# Editing a minibinder against a Lactuca Bet v I/Major latex protein

The target is a Bet v I/Major latex protein domain-containing protein from Lactuca.

Target sequence: MGLCGKRVAQVDIKCNADVFLGLFRYRPNNLSKIAPDHILGCQLVEGEWGAIGSKVIWNYKIDGKLLSSKQVLEAADEKNKSITYTPLEGDAMLQIYKSLKAHIHFTENGENNFVTWTLEYEKINEDVPDPDALIDLAYKVTKVVELHLLK

Starting binder sequence: MDERVRRILREIARQAEEYLAKKEGLRLKISEEHIRVAYDEEREGKEPNIILFGWSRTEDGDLYNFALTVRREGEDTFTVIKAEAALLAKRRRQ

Co-folded model of the target and the binder:
Amino acid sequence: MGLCGKRVAQVDIKCNADVFLGLFRYRPNNLSKIAPDHILGCQLVEGEWGAIGSKVIWNYKIDGKLLSSKQVLEAADEKNKSITYTPLEGDAMLQIYKSLKAHIHFTENGENNFVTWTLEYEKINEDVPDPDALIDLAYKVTKVVELHLLK
Amino acid sequence: MDERVRRILREIARQAEEYLAKKEGLRLKISEEHIRVAYDEEREGKEPNIILFGWSRTEDGDLYNFALTVRREGEDTFTVIKAEAALLAKRRRQ
Repeated sequence: MGLCGKRVAQVDIKCNADVFLGLFRYRPNNLSKIAPDHILGCQLVEGEWGAIGSKVIWNYKIDGKLLSSKQVLEAADEKNKSITYTPLEGDAMLQIYKSLKAHIHFTENGENNFVTWTLEYEKINEDVPDPDALIDLAYKVTKVVELHLLK
Repeated sequence: MDERVRRILREIARQAEEYLAKKEGLRLKISEEHIRVAYDEEREGKEPNIILFGWSRTEDGDLYNFALTVRREGEDTFTVIKAEAALLAKRRRQ
């Protein structure tokens, strides 16, 4: 009954962890060339690409609709292969979620590697839908990026 | 905000409201203060369009995210050539 929720997509993946995470952390502006059906752009608005505290605008498409979110790279852990993005004050997401965090974690286990996307959120009220479209987008982007990186 | 920029954005907002009402049947209330983000659309071999994002509410209080594709016609003259909106939340019931 709480307003807090979580959505997880775990995707088996064969590409290199540092290369995969590097796209989302250091070169997210390349994602529109790699996954143009889903990511339309990423613009740096403060700081430097990949620096903790840097601020970006993601442009993406869900169900044929253009959407935008201004986010901060809140955390990155090179040892544990994870990064976290969260919406900035004034973003449209924060009109429906009190908080929302997008975690990307790459697990290396010999030949059995996978990427785990986790959305952790608190809704402002019960009428707010769970972010199923966003977690589905994360899954789809992951598969397209993997295909690109294995070529 | 510069008064010239405010006037330009107000006209863009007016066009966006008209577009959504006529083309989508959506009466979204848009003012210059709702337009939050701008970037140039990359177009091979063509002048870039301007993409404007924001969010606002209908008269009934429903919250929408909107995206406007804007073409520059002159120094201070712009045309909204496409407006899209996605529902973010229905009005909270009292």

All structures and binding changes here are computed predictions, unconfirmed by measurement.

## Leu63→Gln

Is binding to the target diminished in the binder's Leu63→Gln variant?

Yes, it is predicted to be diminished. Leu63, on the binder's third strand, rests against the target's helical Gln95. The glutamine design yields no reliable model of the complex, so its contacts are unknown, but a polar amide may cover this spot less well than leucine. The starting design remains the running best.

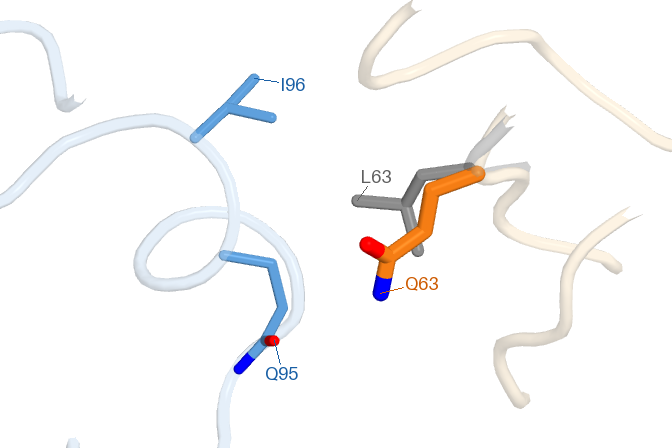
Leu63→Gln laid onto the earlier design's pose, with the old side chain gray, the new one orange and target Gln95 and Ile96 blue. The close-ups each come from a single predicted structure, whose polar contacts are dashed; some don't hold up in repeat predictions, and the text doesn't count them.

## Asn65→Trp

Is Asn65→Trp likely to strengthen binding?

No, it is predicted to weaken it greatly. The binder's Asn65, also on the third strand, lies against target Leu67. With tryptophan there, the binder cannot be placed with confidence, perhaps because the rigid double ring is too bulky for the space. The edit is dropped.

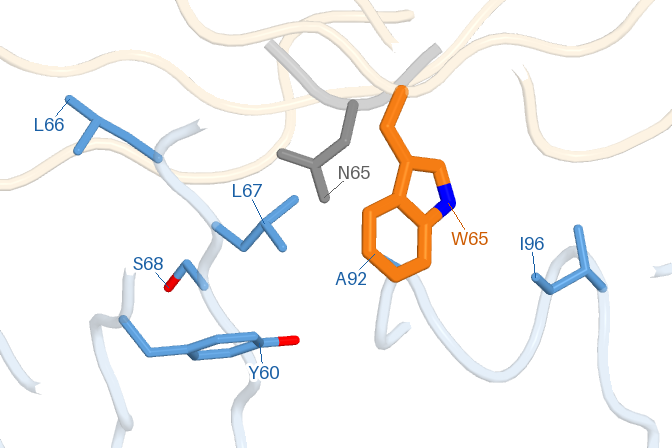
Asn65→Trp among target Tyr60, Leu66, Leu67, Ser68, Ala92 and Ile96.

## Leu88→Gly

What consequence does Leu88→Gly have for binding?

Predicted binding becomes much weaker. Leu88, on the binder's fourth strand, only grazes target Ala92, Ile96 and Pro129, yet without it no dependable complex emerges. Glycine removes nonpolar surface and makes a strand more flexible, so both the interface and the binder's fold could suffer. Leucine stays.

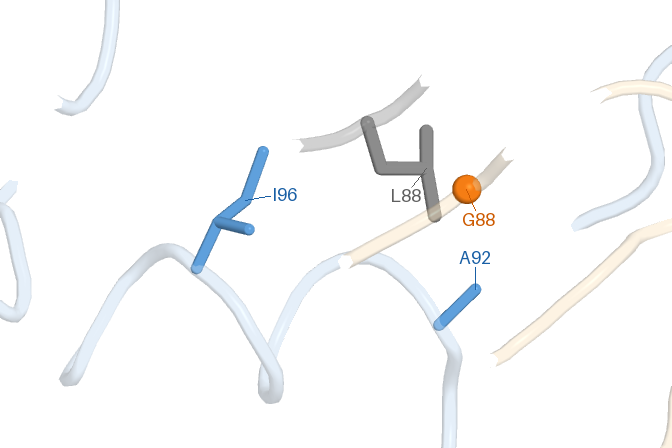
Leu88→Gly beside target Ala92 and Ile96.

## Glu84→Asn

If we introduce Glu84→Asn, should we expect the binder to improve?

Yes, improvement is expected. Glu84, on the binder's fourth strand, brushes target Gly64, Lys65 and Leu66. Asparagine settles against that lysine and hydrogen-bonds to the leucine's backbone. Elsewhere, binder Tyr39 gains a hydrogen bond to the backbone of target Leu40, and binder Ile51 meets target Leu66. A shorter, neutral side chain seems to fit this target strand better than glutamate, despite the lysine's positive charge. This design becomes the running best.

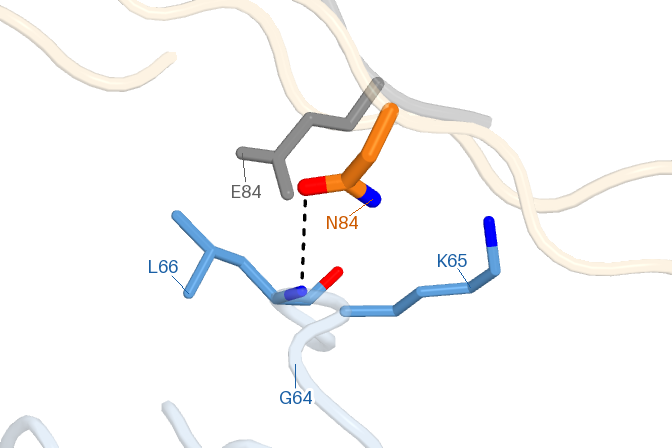
Glu84→Asn alongside target Gly64, Lys65 and Leu66.

## Ile51→Val

Would the Ile51→Val design bind more weakly than the running best, or more strongly?

Probably neither; the predictions are roughly equal. Ile51, on the binder's second strand, presses on target Leu66, which valine, a carbon smaller, only just reaches. That contact appears to contribute little. Isoleucine is retained.

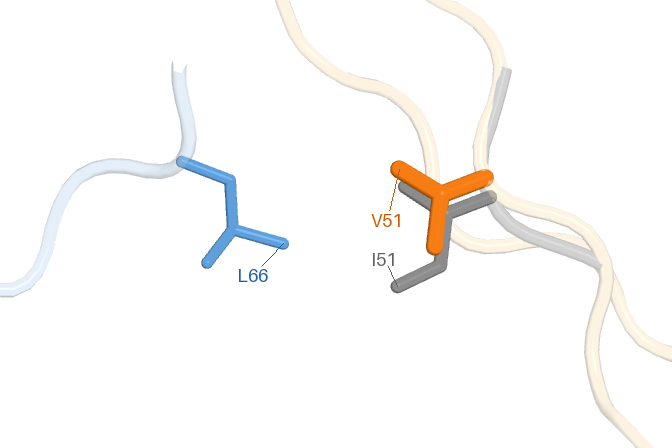
Ile51→Val next to target Leu66.

## Ala67→Phe/Ala86→Gln

After Ala67→Phe/Ala86→Gln, how well does this binder bind?

Far less well than before, by prediction. Binder Ala67 sits against target Leu66, while binder Ala86 lightly touches target Lys65 and Leu67. The edited binder finds no convincing placement. Larger side chains may hold it away from this target strand, although neither edit can be blamed alone. Both are discarded.

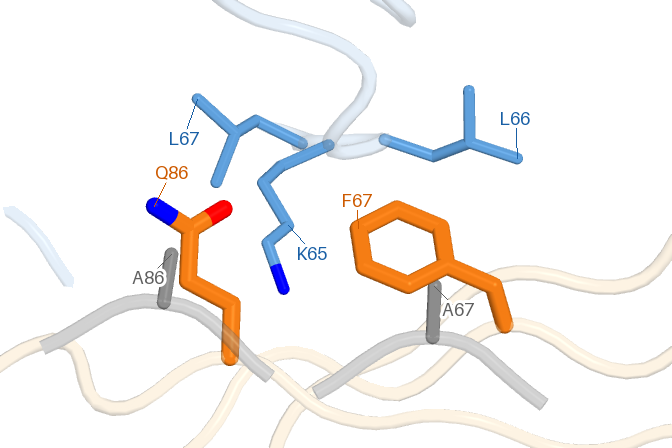
Ala67→Phe/Ala86→Gln with target Lys65, Leu66 and Leu67.

## Ala85→Arg

Is binding to the target diminished in the Ala85→Arg design?

Yes, predicted binding is sharply diminished. Ala85, on the binder's fourth strand, makes a backbone hydrogen bond to target Lys65. Arginine could in principle make the same bond, and no trustworthy complex is available to explain the loss. Its bulk or charge may disturb how the strands meet. Alanine stays.

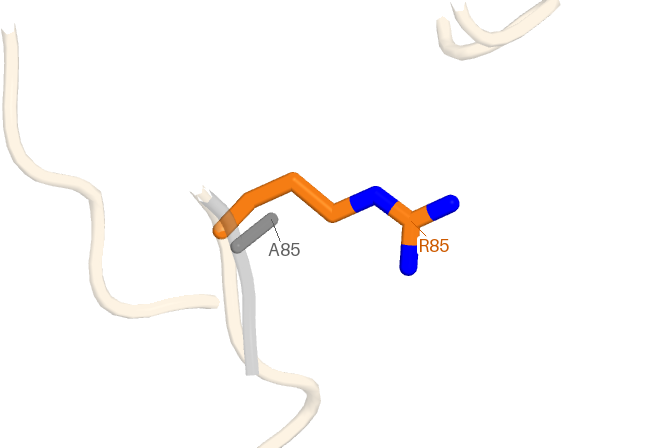
Ala85→Arg, with no target residue close enough to be drawn.

## Tyr39→Phe/Glu41→Gln

Is Tyr39→Phe/Glu41→Gln likely to strengthen binding?

Yes, a large gain is predicted. Both positions lie on the binder's first strand. Tyr39 hydrogen-bonds to the backbone of target Leu40 and leans on target Gln43 and Asn59. Phenylalanine gives up that bond but lies across target Leu40, Gly41, Gln43 and Asn59. Binder Glu41 has no steady contact, whereas glutamine skims target Leu40.

Broader ring packing, removal of a negative charge, or both could account for the gain. The pair joins Asn84 in the running best.

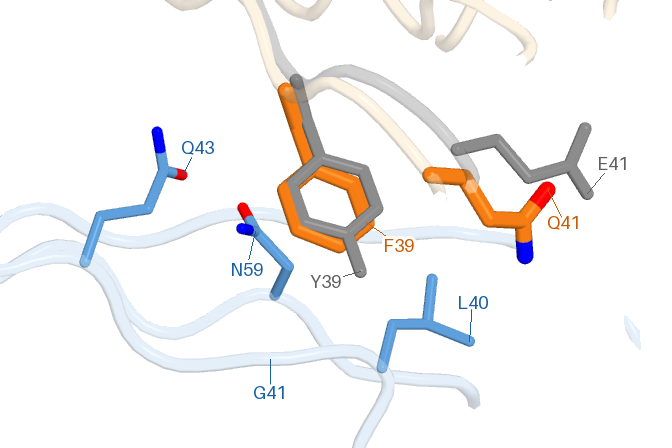
Tyr39→Phe/Glu41→Gln facing target Leu40, Gly41, Gln43 and Asn59.

## Leu63→Met/Asn65→Gly

What consequence does Leu63→Met/Asn65→Gly have for binding?

Binding is computed to become much weaker. Binder Leu63 contacts target Gln95, and binder Asn65 contacts target Leu67; after the edits, the arrangement is too uncertain to read. Methionine is more flexible than leucine, and glycine removes a contacting side chain, so either might loosen the third strand's hold. Neither is kept.

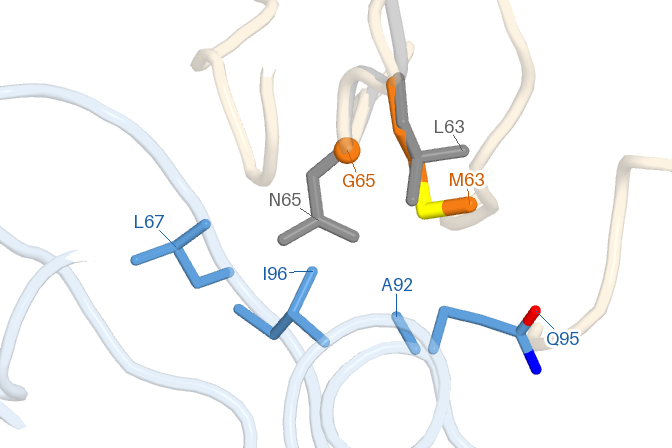
Leu63→Met/Asn65→Gly near target Leu67, Ala92, Gln95 and Ile96.

## Gln41→Phe/Phe53→Thr

If we introduce Gln41→Phe/Phe53→Thr, should we expect the binder to improve?

No, expect a steep decline. Binder Gln41 only brushes target Leu40, but Phe53, on the binder's second strand, spans target Asn59, Leu66, Leu67 and Ser68. The new design has no well-defined docking position. A small, polar threonine probably cannot replace that broad ring, though the other edit may contribute. The running best stands.

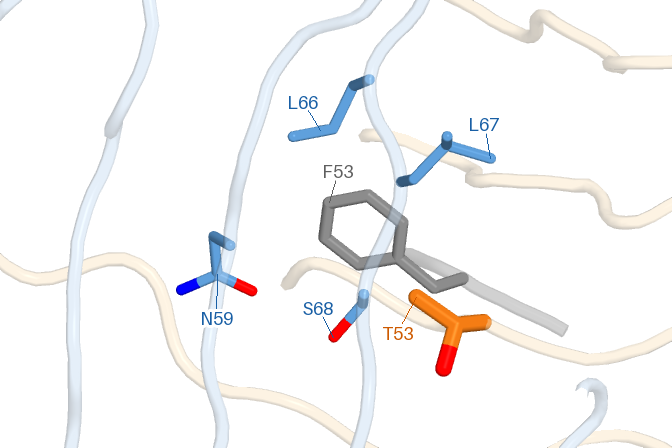
Phe53→Thr with target Asn59, Leu66, Leu67 and Ser68.

## Ala38→Ile

Would the Ala38→Ile design bind more weakly than the running best, or more strongly?

Probably neither; modelled binding is about equal. Ala38, on the binder's first strand, forms a backbone hydrogen bond to target Gln43, while isoleucine keeps no consistent target contact. The contacts do not explain why losing the bond costs so little. The edit is not carried forward.

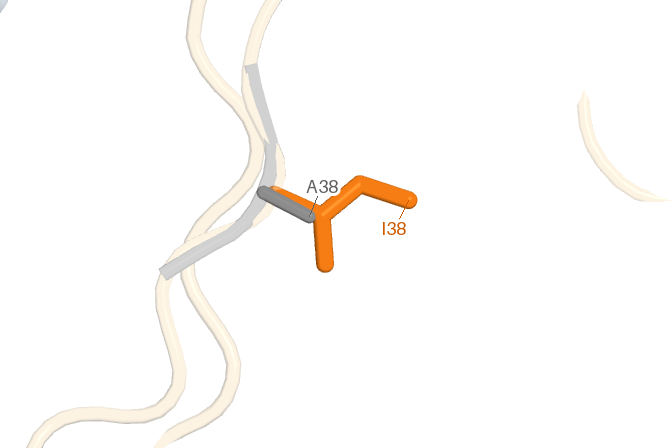
Ala38→Ile, with no target residue near enough to appear.

## Phe39→Tyr/Ala86→Val

After Phe39→Tyr/Ala86→Val, how well does this binder bind?

It is predicted to bind about as well as before. Tyrosine regains the hydrogen bond to the backbone of target Leu40 and keeps the ring's contacts, except with target Gly41. Valine fits more closely than alanine against target Lys65 and Leu67, but binder Ala85 loses its backbone bond to that lysine. Gains and losses may cancel, or either ring may serve at binder position 39. The running best is unchanged.

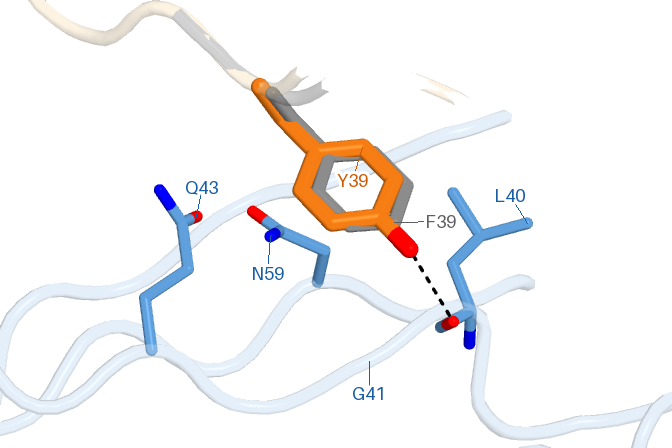
Phe39→Tyr beside target Leu40, Gly41, Gln43 and Asn59.

## Phe53→Ile

Is binding to the target diminished in the Phe53→Ile design?

Yes, a large loss is predicted. The binder's Phe53 covers target Asn59, Leu66, Leu67 and Ser68, and with isoleucine the complex cannot be modelled reliably. Since isoleucine is also nonpolar, this single edit suggests that the patch needs the ring's size and flat shape. Phenylalanine stays.

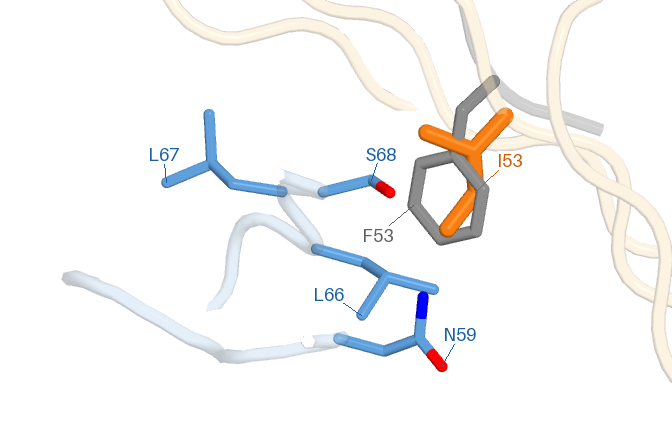
Phe53→Ile facing target Asn59, Leu66, Leu67 and Ser68.

## Asn65→Gln

Is Asn65→Gln likely to strengthen binding?

Yes, stronger binding is predicted. Glutamine preserves asparagine's contact with target Leu67 and adds a hydrogen bond to the backbone of target Ser68. An extra methylene apparently brings the amide within reach without tryptophan's bulk. This design becomes the running best.

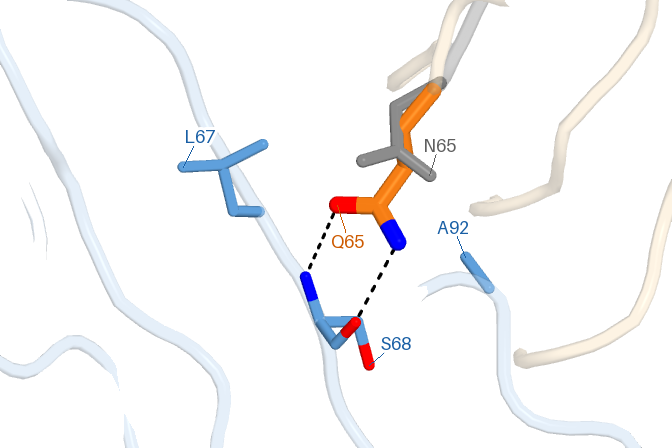
Asn65→Gln near target Leu67, Ser68 and Ala92.

## Asn84→Ser

What consequence does Asn84→Ser have for binding?

Essentially none is predicted. Binder Asn84 rests on target Lys65 and hydrogen-bonds to the backbone of target Leu66, whereas serine merely grazes both. The earlier gain at this position may therefore owe more to removing glutamate's length or charge than to that bond. Asparagine is retained.

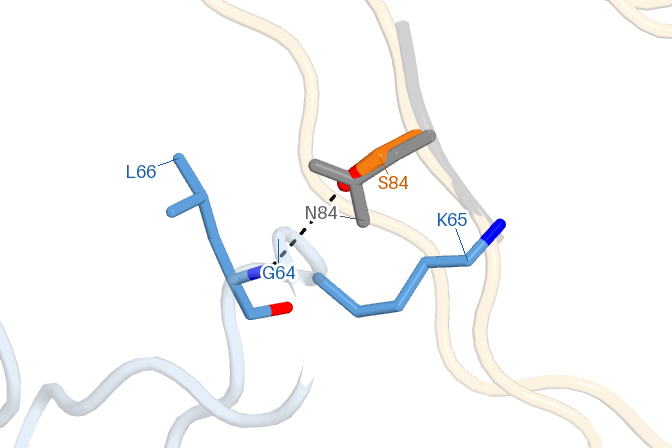
Asn84→Ser alongside target Gly64, Lys65 and Leu66.

## Arg36→Tyr

If we introduce Arg36→Tyr, should we expect the binder to improve?

No, expect a large decline. Arg36, on the binder's first strand, scarcely reaches target Lys70 and Gly90. Tyrosine lies against target Ile57, Ser68 and Lys70, hydrogen-bonding to the serine. Binder Trp55 also gains a hydrogen bond to the backbone of target Gly90, and binder Gln65 closes on target Ser68.

However, binder Val37, Phe39 and Ile51 lose their packing with target Ile57, Gly41 and Leu66, respectively. The new ring may shift the sheet at the expense of its wider fit, though the contacts alone do not explain so large a loss. Arginine stays.

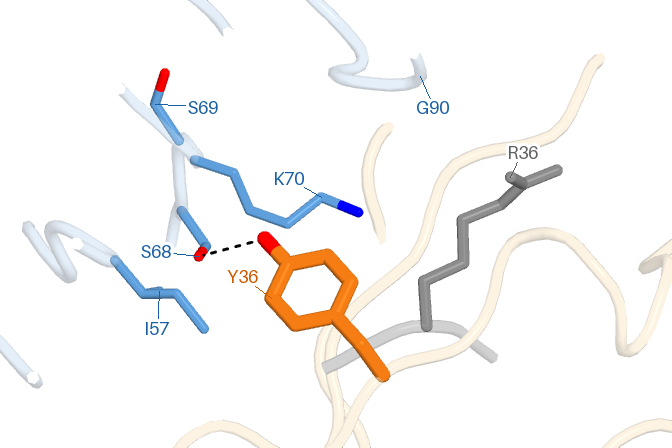
Arg36→Tyr among target Ile57, Ser68, Ser69, Lys70 and Gly90.

## Gln65→Asp/Leu88→Phe

Would the Gln65→Asp/Leu88→Phe design bind more weakly than the running best, or more strongly?

Much more weakly, according to the prediction. Binder Gln65 contacts target Leu67 and bonds to the backbone of target Ser68, while binder Leu88 now nestles against target Ile96. No credible complex results from the edits. Aspartate is shorter, charged and unable to donate a side-chain hydrogen bond, and phenylalanine may crowd the target helix. Either could be responsible, and both are dropped.

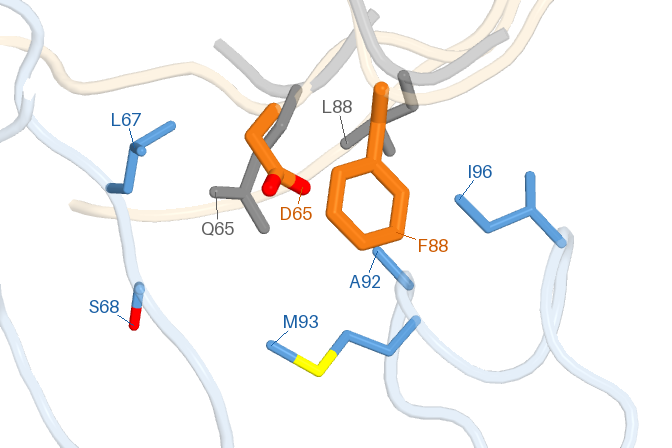
Gln65→Asp/Leu88→Phe with target Leu67, Ser68, Ala92, Met93 and Ile96.

## Tyr39→Phe/Glu41→Gln/Asn65→Gln/Glu84→Asn

The best design overall carries these edits. It has a confidently modelled interface and is predicted to bind far better than the start.

Final sequence: MDERVRRILREIARQAEEYLAKKEGLRLKISEEHIRVAFDQEREGKEPNIILFGWSRTEDGDLYQFALTVRREGEDTFTVIKANAALLAKRRRQ

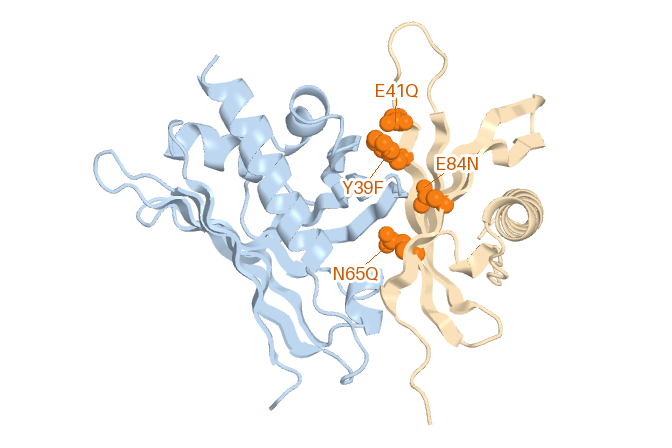
The whole final complex, with the target pale blue, the binder pale orange and side chains that differ from the start as orange spheres.

## What this target wants from a binder

The predictions favor a sheet fitted closely to the target strand from Lys65 to Ser68. On the binder, this means an aromatic ring at 53, glutamine's reach at 65 and a short, neutral asparagine or serine at 84. Alanine is the safest choice at 85 and, less certainly, at 67 and 86, although valine at 86 is tolerated in a paired edit.

On one flank, binder Phe39 and Gln41 are favored as a pair near target Leu40, with binder Val37 against target Ile57. On the other, binder Trp55, Leu63 and Leu88 offer nonpolar surface to the target's helical Ala92, Gln95 and Ile96. Binder Arg92 forms salt bridges with target Glu126 and Asp127, though no edit tests their value.

The predictions argue against removing the binder's ring at 53, and against tyrosine at 36, glutamine at 63, tryptophan at 65, arginine at 85 or glycine at 88. Added contacts appear worthwhile only when the rest of the sheet keeps its fit.